The binder covers a largely greasy face of its target, a glycosyl hydrolase from Moraxellaceae whose sequence here may be only one domain. Strands supply most of this surface, through aliphatic and methionine side chains, while nearby loops add charged groups and a tyrosine. The structures and binding outcomes below are all computational estimates drawn from predicted interfaces; none has been measured.

Target sequence: MLVIDDEKKFGIMWEVLCKGDSDSYQFYYGTMMFIIGDEVLPKKLTYNYTLDVIFSHLKKSFLKPYYPAGKTSDELGSIPVDIKKLSYGEIPNVCDIETAEIGMAYTGFDGYGGVQLSLAYSGESERLFYSEDNGNTFRELVLQKGTVESVINQLPNRTQLEAQLQHQSSFNK

Starting binder, a minibinder of 68 residues: MSEELSPEELRKLLKESNSLDMILKVFIARGKIKTEADLEERKKKLMEKFGITEEEFFERFKEVVKNQ

Modelled complex:
């Protein structure tokens, strides 16, 4: 399954693989990936995402307060940003997207393939800062303002994830 | 029912899904992959991510291009 913007620069892909392992399933497990510019993130293959929880957290990134306290999107985006300084916290406040655990999944790997996403705004544009190394280095993608939020808000809820799992099980029989 | 998929089982499921095909369609639609010469770097990254051979990659790529 894929949700992506009209210019195909920012997207989220997922596959629902199973529900929990008990008689009462409350969570939906699967894979997810970001498509960000020319990259597919995280770099490592992962499978144990709790998709309903992660998608809820991604959506919550855009509830109040969306912006760091007392800052506007124009103030955050209008200041020149030295992208290599994001990891030191020396850059004007950006809006962090809740990406905890994405790319930090188990694979016998000592833990530093994590995805971090942050947003700044400038007029009708937004600047997506993305890291595939848990905030050590960042790259930038310029998008139409509201693109990342629009894509994230299209992610499935629990009812839609159940329907997707039932459809996929029908094919895999 | 399995509580957890092995890395090998997961790679098999992703390889059998259309995830790679959808990624390739996105990059082609953006004009990032016009010929085989344009895709070499992406090919290497995608082969590693999905655990596939160069031959398997080109079979999937040919199907994606054919259906455009």
């Amino acid at each position: 399954m894929l949700v992506i913007d009209d210019e195909k620069k920012f997207g989220i892909m997922w596959e629902v693989l199973c529900k929990g392992d008990s008689d009462s399933y409350q969570f939906y497990y699967g894979t997810m990936m970001f498509i960000i510019g020319d990259e597919v993130l995280p770099k490592k293959l992962t499978y144990n995402y709790t998709l309903d929880v992660i998608f809820s957290h991604l959506k919550k990134s855009f509830l109040k307060p969306y912006y760091p306290a007392g800052k506007t999107s124009d103030e955050l985006g209008s200041i020149p940003v030295d992208i290599k300084k994001l990891s030191y916290g020396e850059i004007p406040n950006v809006c962090d997207i809740e990406t905890a655990e994405i790319g930090m999944a188990y694979t016998g790997f000592d833990g530093y393939g994590g995805v971090q996403l942050s947003l700044a705004y400038s007029g009708e544009s937004e600047r997506l800062f993305y890291s595939e190394d848990n905030g050590n280095t960042f790259r930038e993608l310029v998008l139409q303002k509201g693109t990342v939020e629009s894509v994230i808000n299209q992610l499935p809820n629990r009812t839609q994830l159940e329907a997707q799992l039932q459809h996929q099980s029908s094919f895999n029989k | 029912m399995s509580e957890e998929l092995s890395p090998e089982e997961l790679r098999k499921l992703l390889k059998e899904s259309n995830s790679l095909d959808m990624i390739l369609k996105v990059f082609i639609a953006r004009g990032k992959i016009k010929t085989e010469a344009d895709l070499e770097e992406r090919k290497k990254k995608l082969m590693e991510k999905f655990g596939i051979t160069e031959e398997e990659f080109f079979e999937r790529f040919k199907e994606v291009v054919k259906n455009q």

In the starting model, helix 1 of the binder does most of the work. Its Met22, Ile23 and Val26 pack against the target's Met1, Leu2, Ile4, Met13, Ile35 and Val40. Ser19 hydrogen-bonds to the target's Glu15, and Arg30 forms a salt bridge with the target's Asp38, as do Lys32 in the loop and Arg42 in helix 2. Also in helix 2, Lys45 pairs with the target's Glu39, and Lys49 lies on Met33 and Val40.

## L14I, I28S and K49A

The L14I, I28S, K49A variant's predicted grip on the target is far looser than before, so the starting design stands. In helix 1, Leu14 packs on the target's Thr31 and Leu45, while Ile28 has no steady contact. In helix 2, Lys49 also hydrogen-bonds to the backbone of the target's Pro42. The variant yields no reliable pose. Alanine is too short to replace lysine's reach and charge, which may contribute, but the three substitutions cannot be separated.

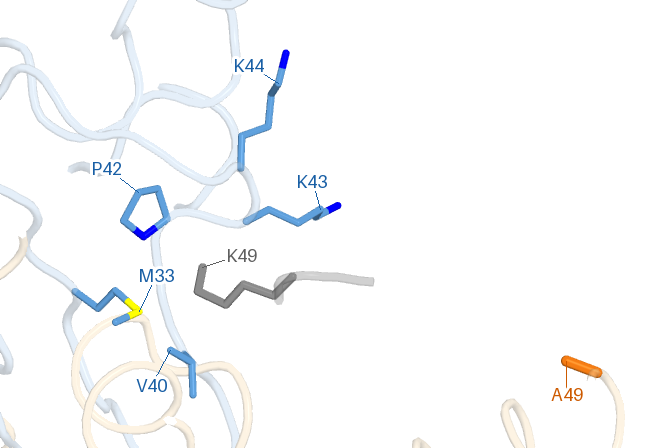
K49A, with the old side chain in gray, the new one in orange and the target's Met33, Val40, Pro42, Lys43 and Lys44 in blue. The close-ups each come from a single predicted structure, whose polar contacts are dashed; the text counts only contacts that most of the models share.

## S19M and K32Y

The effect of S19M and K32Y on binding, judged against the best design so far, is a predicted improvement, and both are carried forward. In helix 1, Ser19 gives up its hydrogen bond to the target's Glu15, and Met19 packs on Met13, Glu15, Thr31 and Met33. In the loop, Tyr32 replaces a salt bridge to the target's Asp38 with packing on Gly37 and Asp38. Methionine's larger nonpolar surface probably suits the greasy strands, though the gain belongs to the pair.

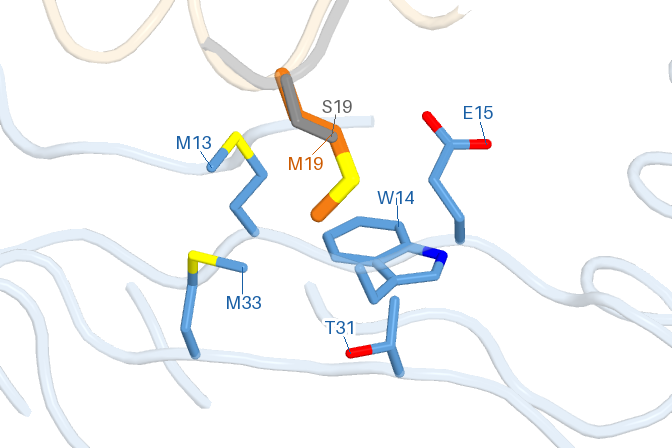
S19M beside the target's Met13, Trp14, Glu15, Thr31 and Met33.

## M1G, M22Q and F27M

The binder is altered by M1G, M22Q and F27M. Its predicted grip on the target is thereby loosened severely, and the substitutions are dropped. Met1, near the start of the chain, only grazes the target's Cys18. In helix 1, Met22 packs on the target's Leu2 and Met13, and Phe27 on Asp38. No trustworthy pose remains to show the new contacts. Polar glutamine is probably a poor match for Leu2 and Met13, but its share of the loss is unknown.

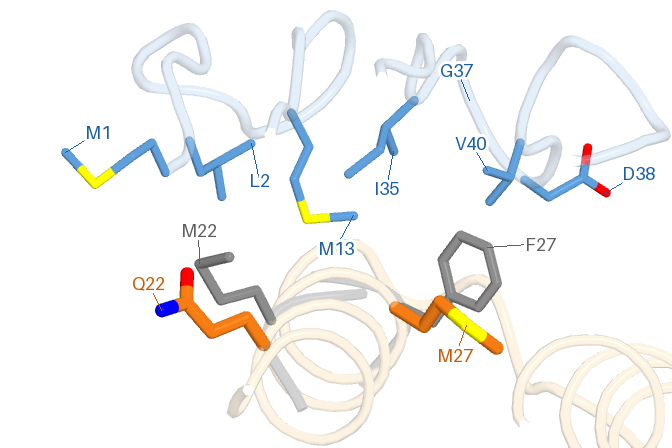
M22Q and F27M laid onto the earlier pose, with the target's Met1, Leu2, Met13, Ile35, Gly37, Asp38 and Val40.

## L14M, E16F and R30D

Here L14M, E16F and R30D together lower predicted binding by a large margin, and the best design so far is unchanged. All three lie in helix 1. Leu14 packs on the target's Tyr47, and Glu16 makes slight contact with Phe171 and Asn172. Arg30 hydrogen-bonds to the backbone of the target's Glu7 and packs on Lys8 and Lys9, despite sharing their charge. The model finds no dependable pose for the variant. R30D removes a long side chain, a plausible but unproven part of the loss.

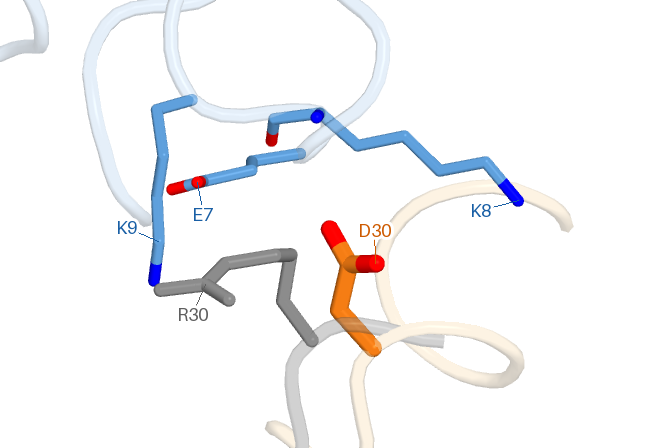
R30D beside the target's Glu7, Lys8 and Lys9.

## L10S, L13F and F27L

Once the L10S, L13F, F27L variant is adopted, the binder is predicted to bind the target much more loosely, so it is set aside. In helix 1, Leu10 packs on the target's Tyr47, Leu13 on Leu17 and Phe27 on Asp38. The new contacts cannot be read, because the prediction settles on no clear pose. Serine offers less nonpolar surface than leucine, and F27L removes an aromatic ring; either could matter.

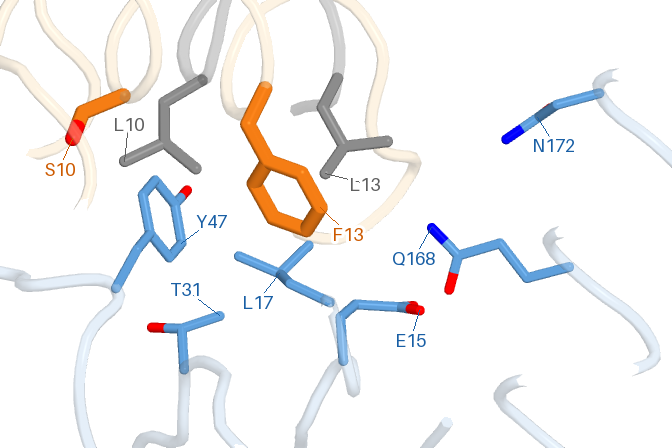
L13F and L10S, with the target's Glu15, Leu17, Thr31, Tyr47, Gln168 and Asn172.

## N18R and R42I

Once N18R and R42I are made, the interaction with the target is strengthened, according to the prediction, and both are kept. Asn18 in helix 1 merely grazes the target's Glu15, and Arg18 makes no steady contact. In helix 2, R42I gives up a salt bridge with the target's Asp38 and gains no direct contact. Elsewhere, the backbone of the binder's Ser2 now hydrogen-bonds to the target's Tyr47, Glu3 packs on Gly20 and Pro7 on Phe109. The contacts at the two substituted positions do not explain the gain.

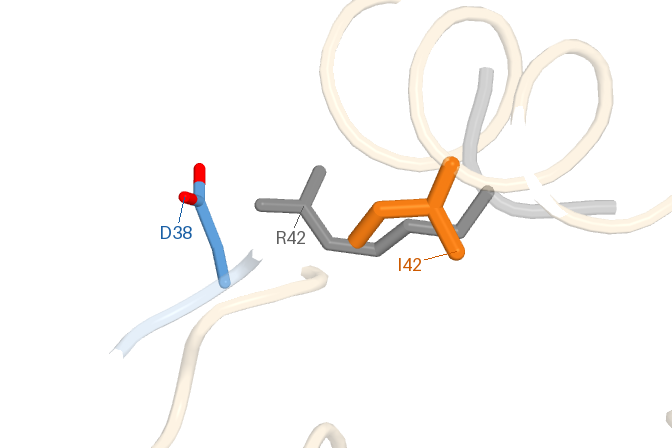
R42I beside the target's Asp38.

## I42Y and K49R

The I42Y, K49R variant's predicted grip on the target is far looser than before, and neither substitution is retained. Both positions are in helix 2. Ile42 has no steady target contact, whereas Lys49 packs on the target's Met33, Val40 and Leu45 and hydrogen-bonds to the backbone of Pro42. The variant has no convincing pose. Since K49R preserves the positive charge, and Ile42 touches nothing steadily, the earlier contacts offer no clear reason for so large a loss.

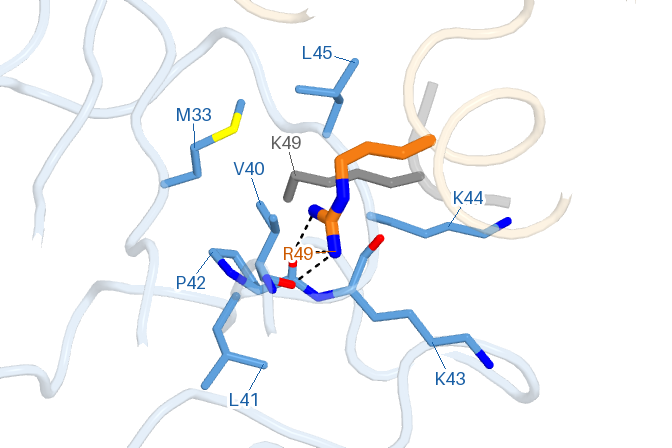
K49R beside the target's Met33, Val40, Leu41, Pro42, Lys43, Lys44 and Leu45.

## K15A, Y32K and K45M

The effect of K15A, Y32K and K45M on binding, judged against the best design so far, is a predicted improvement, and all three are carried forward. In helix 1, Lys15 has no steady contact, while Ala15 packs on the target's Glu15. In the loop, Lys32 restores a salt bridge with the target's Asp38. In helix 2, Met45 exchanges a salt bridge with the target's Glu39 for packing on Val40, a plausible nonpolar match. The whole pose shifts, so no single substitution earns the credit.

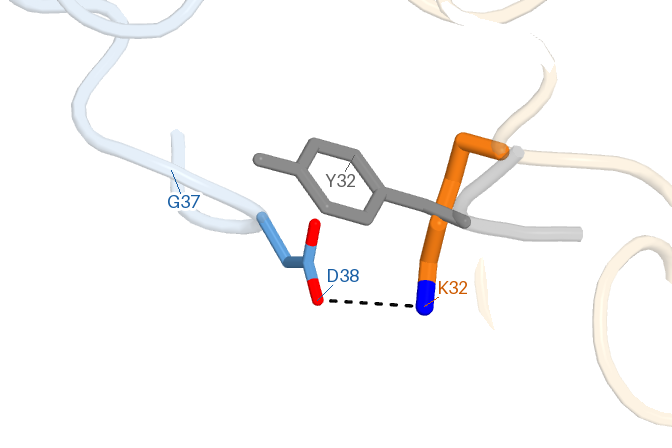
Y32K beside the target's Gly37 and Asp38.

## K12R and K49R

The binder is altered by K12R and K49R. Its predicted grip on the target is thereby kept about as it was, and the best design so far remains in place. In helix 1, Arg12 packs on the target's Tyr47 just as Lys12 does. In helix 2, Arg49 keeps a hydrogen bond to the backbone of the target's Val40 and adds salt bridges with Glu39 and Glu132, but loses those to the backbone of Pro42 and Lys43. Both substitutions conserve positive charge, which probably helps explain the tolerance.

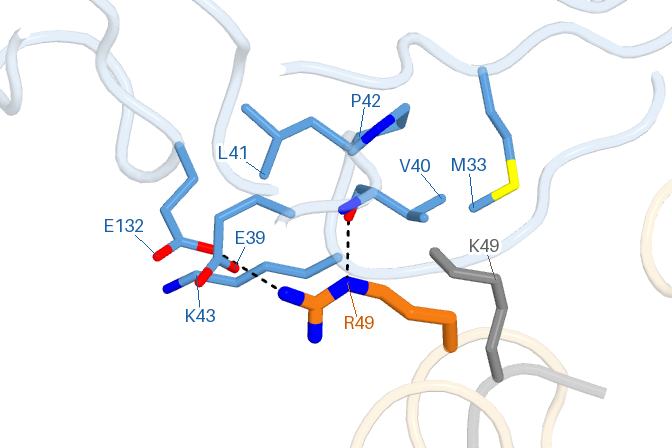
K49R beside the target's Met33, Glu39, Val40, Leu41, Pro42, Lys43 and Glu132.

## M19Q and M22E

Here M19Q and M22E lower predicted binding, and the two methionines stay. Both positions are in helix 1. Gln19 still packs on the target's Met13, Glu15 and Met33 but loses Thr31. Glu22 keeps Met13 and loses Met1 and Leu2. Putting a polar and a charged side chain against a mostly nonpolar patch is a likely reason for the loss, though the two effects are not separated.

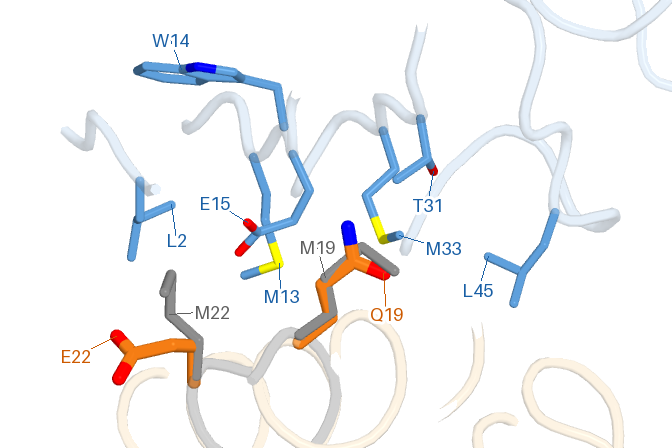
M19Q and M22E, with the target's Leu2, Met13, Trp14, Glu15, Thr31, Met33 and Leu45.

## R11H and A15D

Once the R11H, A15D variant is adopted, the binder is predicted to bind the target more loosely, so it is not carried forward. In helix 1, Arg11 hydrogen-bonds to the backbone of the target's Leu17. His11 keeps that bond and adds others, to the backbone of Val16 and to Gln168. Asp15, however, sits close to the target's Glu15, where Ala15 had packed. Repulsion between these like charges may outweigh the added contacts.

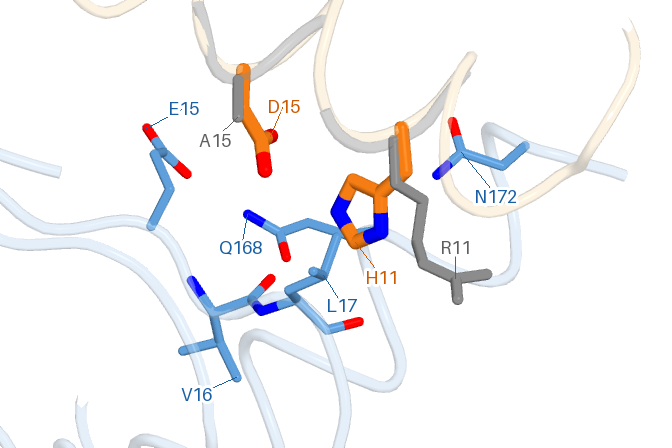
R11H and A15D, with the target's Glu15, Val16, Leu17, Gln168 and Asn172.

## L10Q and R11G

Once L10Q and R11G are made, the interaction with the target is predicted to be preserved, roughly as in the best design so far, which is retained. In helix 1, position 10 has no steady target contact with either leucine or glutamine. Gly11 loses Arg11's hydrogen bond to the backbone of the target's Leu17 and only brushes that residue. The neutral result suggests that this bond contributes little overall.

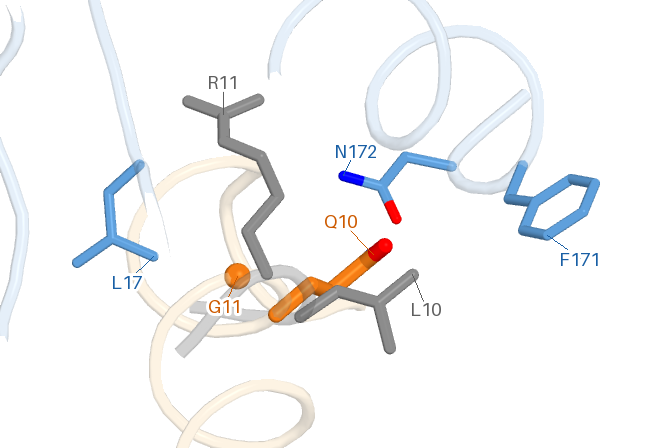
R11G and L10Q, with the target's Leu17, Phe171 and Asn172.

## L10M and L14A

The L10M, L14A variant's predicted grip on the target is neither appreciably tighter nor looser than before, and the best design so far stays. Both helix 1 positions lack steady target contacts before and after substitution. That absence probably explains why changes in side-chain size make little difference here.

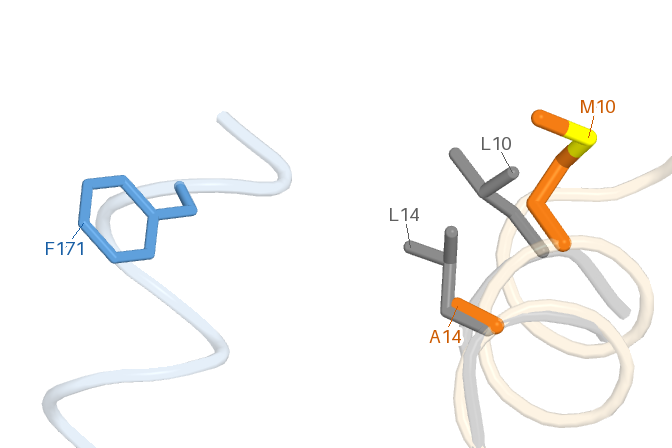
L14A and L10M beside the target's Phe171.

## P7L, F27K and F50R

The effect of P7L, F27K and F50R on binding, judged against the best design so far, is a large predicted reduction, and none is kept. Pro7 in helix 1 has no steady contact. Phe27, also in helix 1, packs on the target's Asp38 and Val40, and Phe50 in helix 2 packs on Leu45. No credible pose is found for the variant. Replacing two aromatic side chains with charged ones probably costs nonpolar packing, but the shares are unknown.

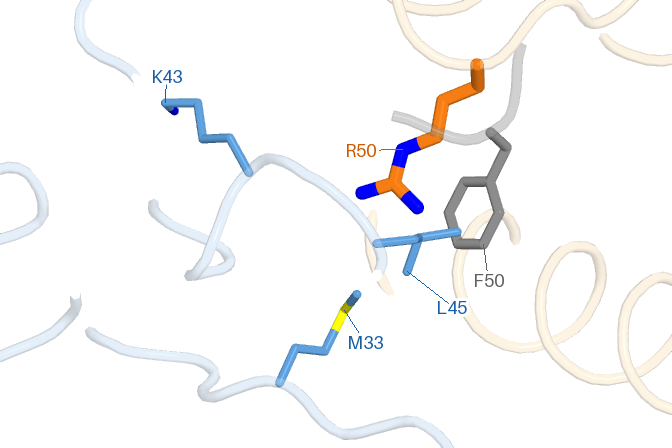
F50R beside the target's Met33, Lys43 and Leu45.

## L14K and V26E

The binder is altered by L14K and V26E. Its predicted grip on the target is thereby loosened greatly, and the variant is discarded. Both positions are in helix 1. Lys14 makes only a glancing contact with the target's Asn172. Val26 packs on the target's Ile4 and Ile35; Glu26 instead packs on Leu2 and forms a salt bridge with Lys8. That new pairing may not repay the cost of placing a charge in a greasy patch.

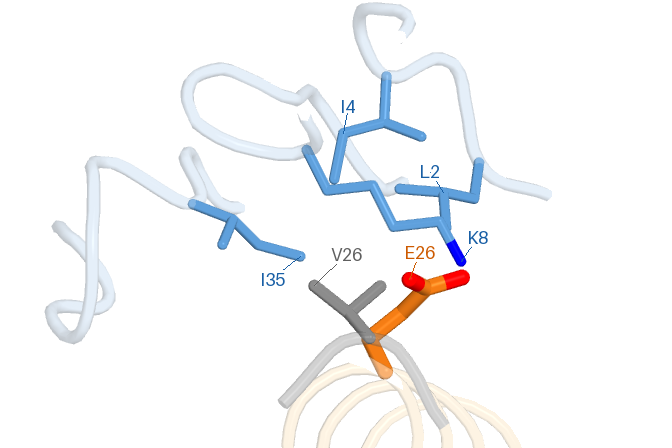
V26E beside the target's Leu2, Ile4, Lys8 and Ile35.

## E16Y, M22R and I23F

Here E16Y, M22R and I23F lower predicted binding by a large margin, and the best design so far stands. All three are in helix 1. Glu16 packs on the target's Leu45 and Tyr47 and hydrogen-bonds to Tyr47. Met22 packs on Met1, Leu2 and Met13, and Ile23 on Met13 and Val40. The variant gives no secure pose. Arginine's charge is probably unwelcome among those nonpolar residues, though the other substitutions may also contribute.

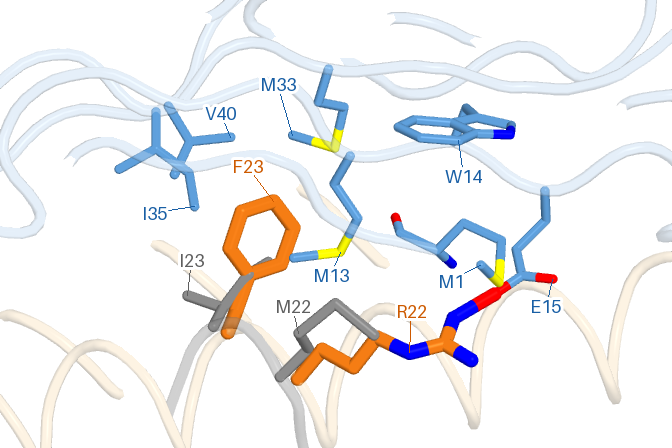
M22R and I23F, with the target's Met1, Met13, Trp14, Glu15, Met33, Ile35 and Val40.

## What this target wants from a binder

The best design overall is the K15A, Y32K, K45M variant, predicted to bind far better than the start. It differs from the starting binder by K15A, N18R, S19M, R42I and K45M; position 32 is lysine again.

Final sequence: MSEELSPEELRKLLAESRMLDMILKVFIARGKIKTEADLEEIKKMLMEKFGITEEEFFERFKEVVKNQ

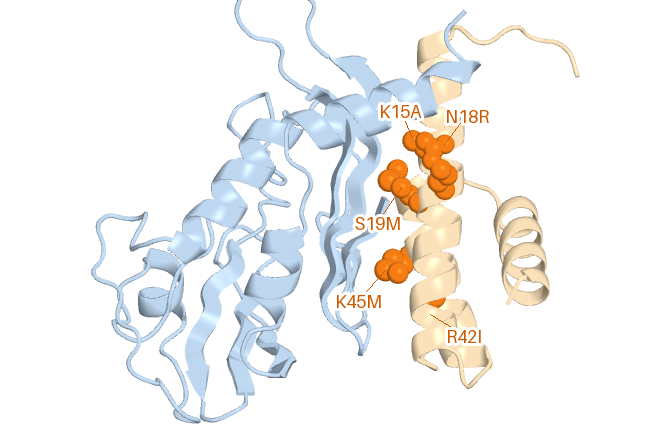
The whole final complex, with the target in pale blue, the binder in pale orange and the side chains that differ from the start as orange spheres.

The predictions favor a nonpolar stripe along helix 1: methionine at 19 and 22, isoleucine at 23 and valine at 26, facing the target's Met1, Leu2, Ile4, Met13, Met33, Ile35 and Val40. Polar or charged replacements at 19, 22 and 26 appear only in weaker variants, always with other substitutions. Phenylalanine at 27 also looks worth keeping, since methionine, leucine and lysine there all accompany large losses.

Around this stripe, charge should complement the target. Arg30 and Lys32 pair with the target's Asp38, and Arg18 with Glu15 in the final model. Near Glu15, small Ala15 looks safer than a negative side chain. In helix 2, Met45 and Phe50 offer nonpolar contact, while position 49 accepts lysine or arginine in the final background. Positions 10 and 11 appear tolerant, as does 14 toward alanine. What to avoid, on these predictions, is charge buried against the greasy strands and negative charge beside Glu15.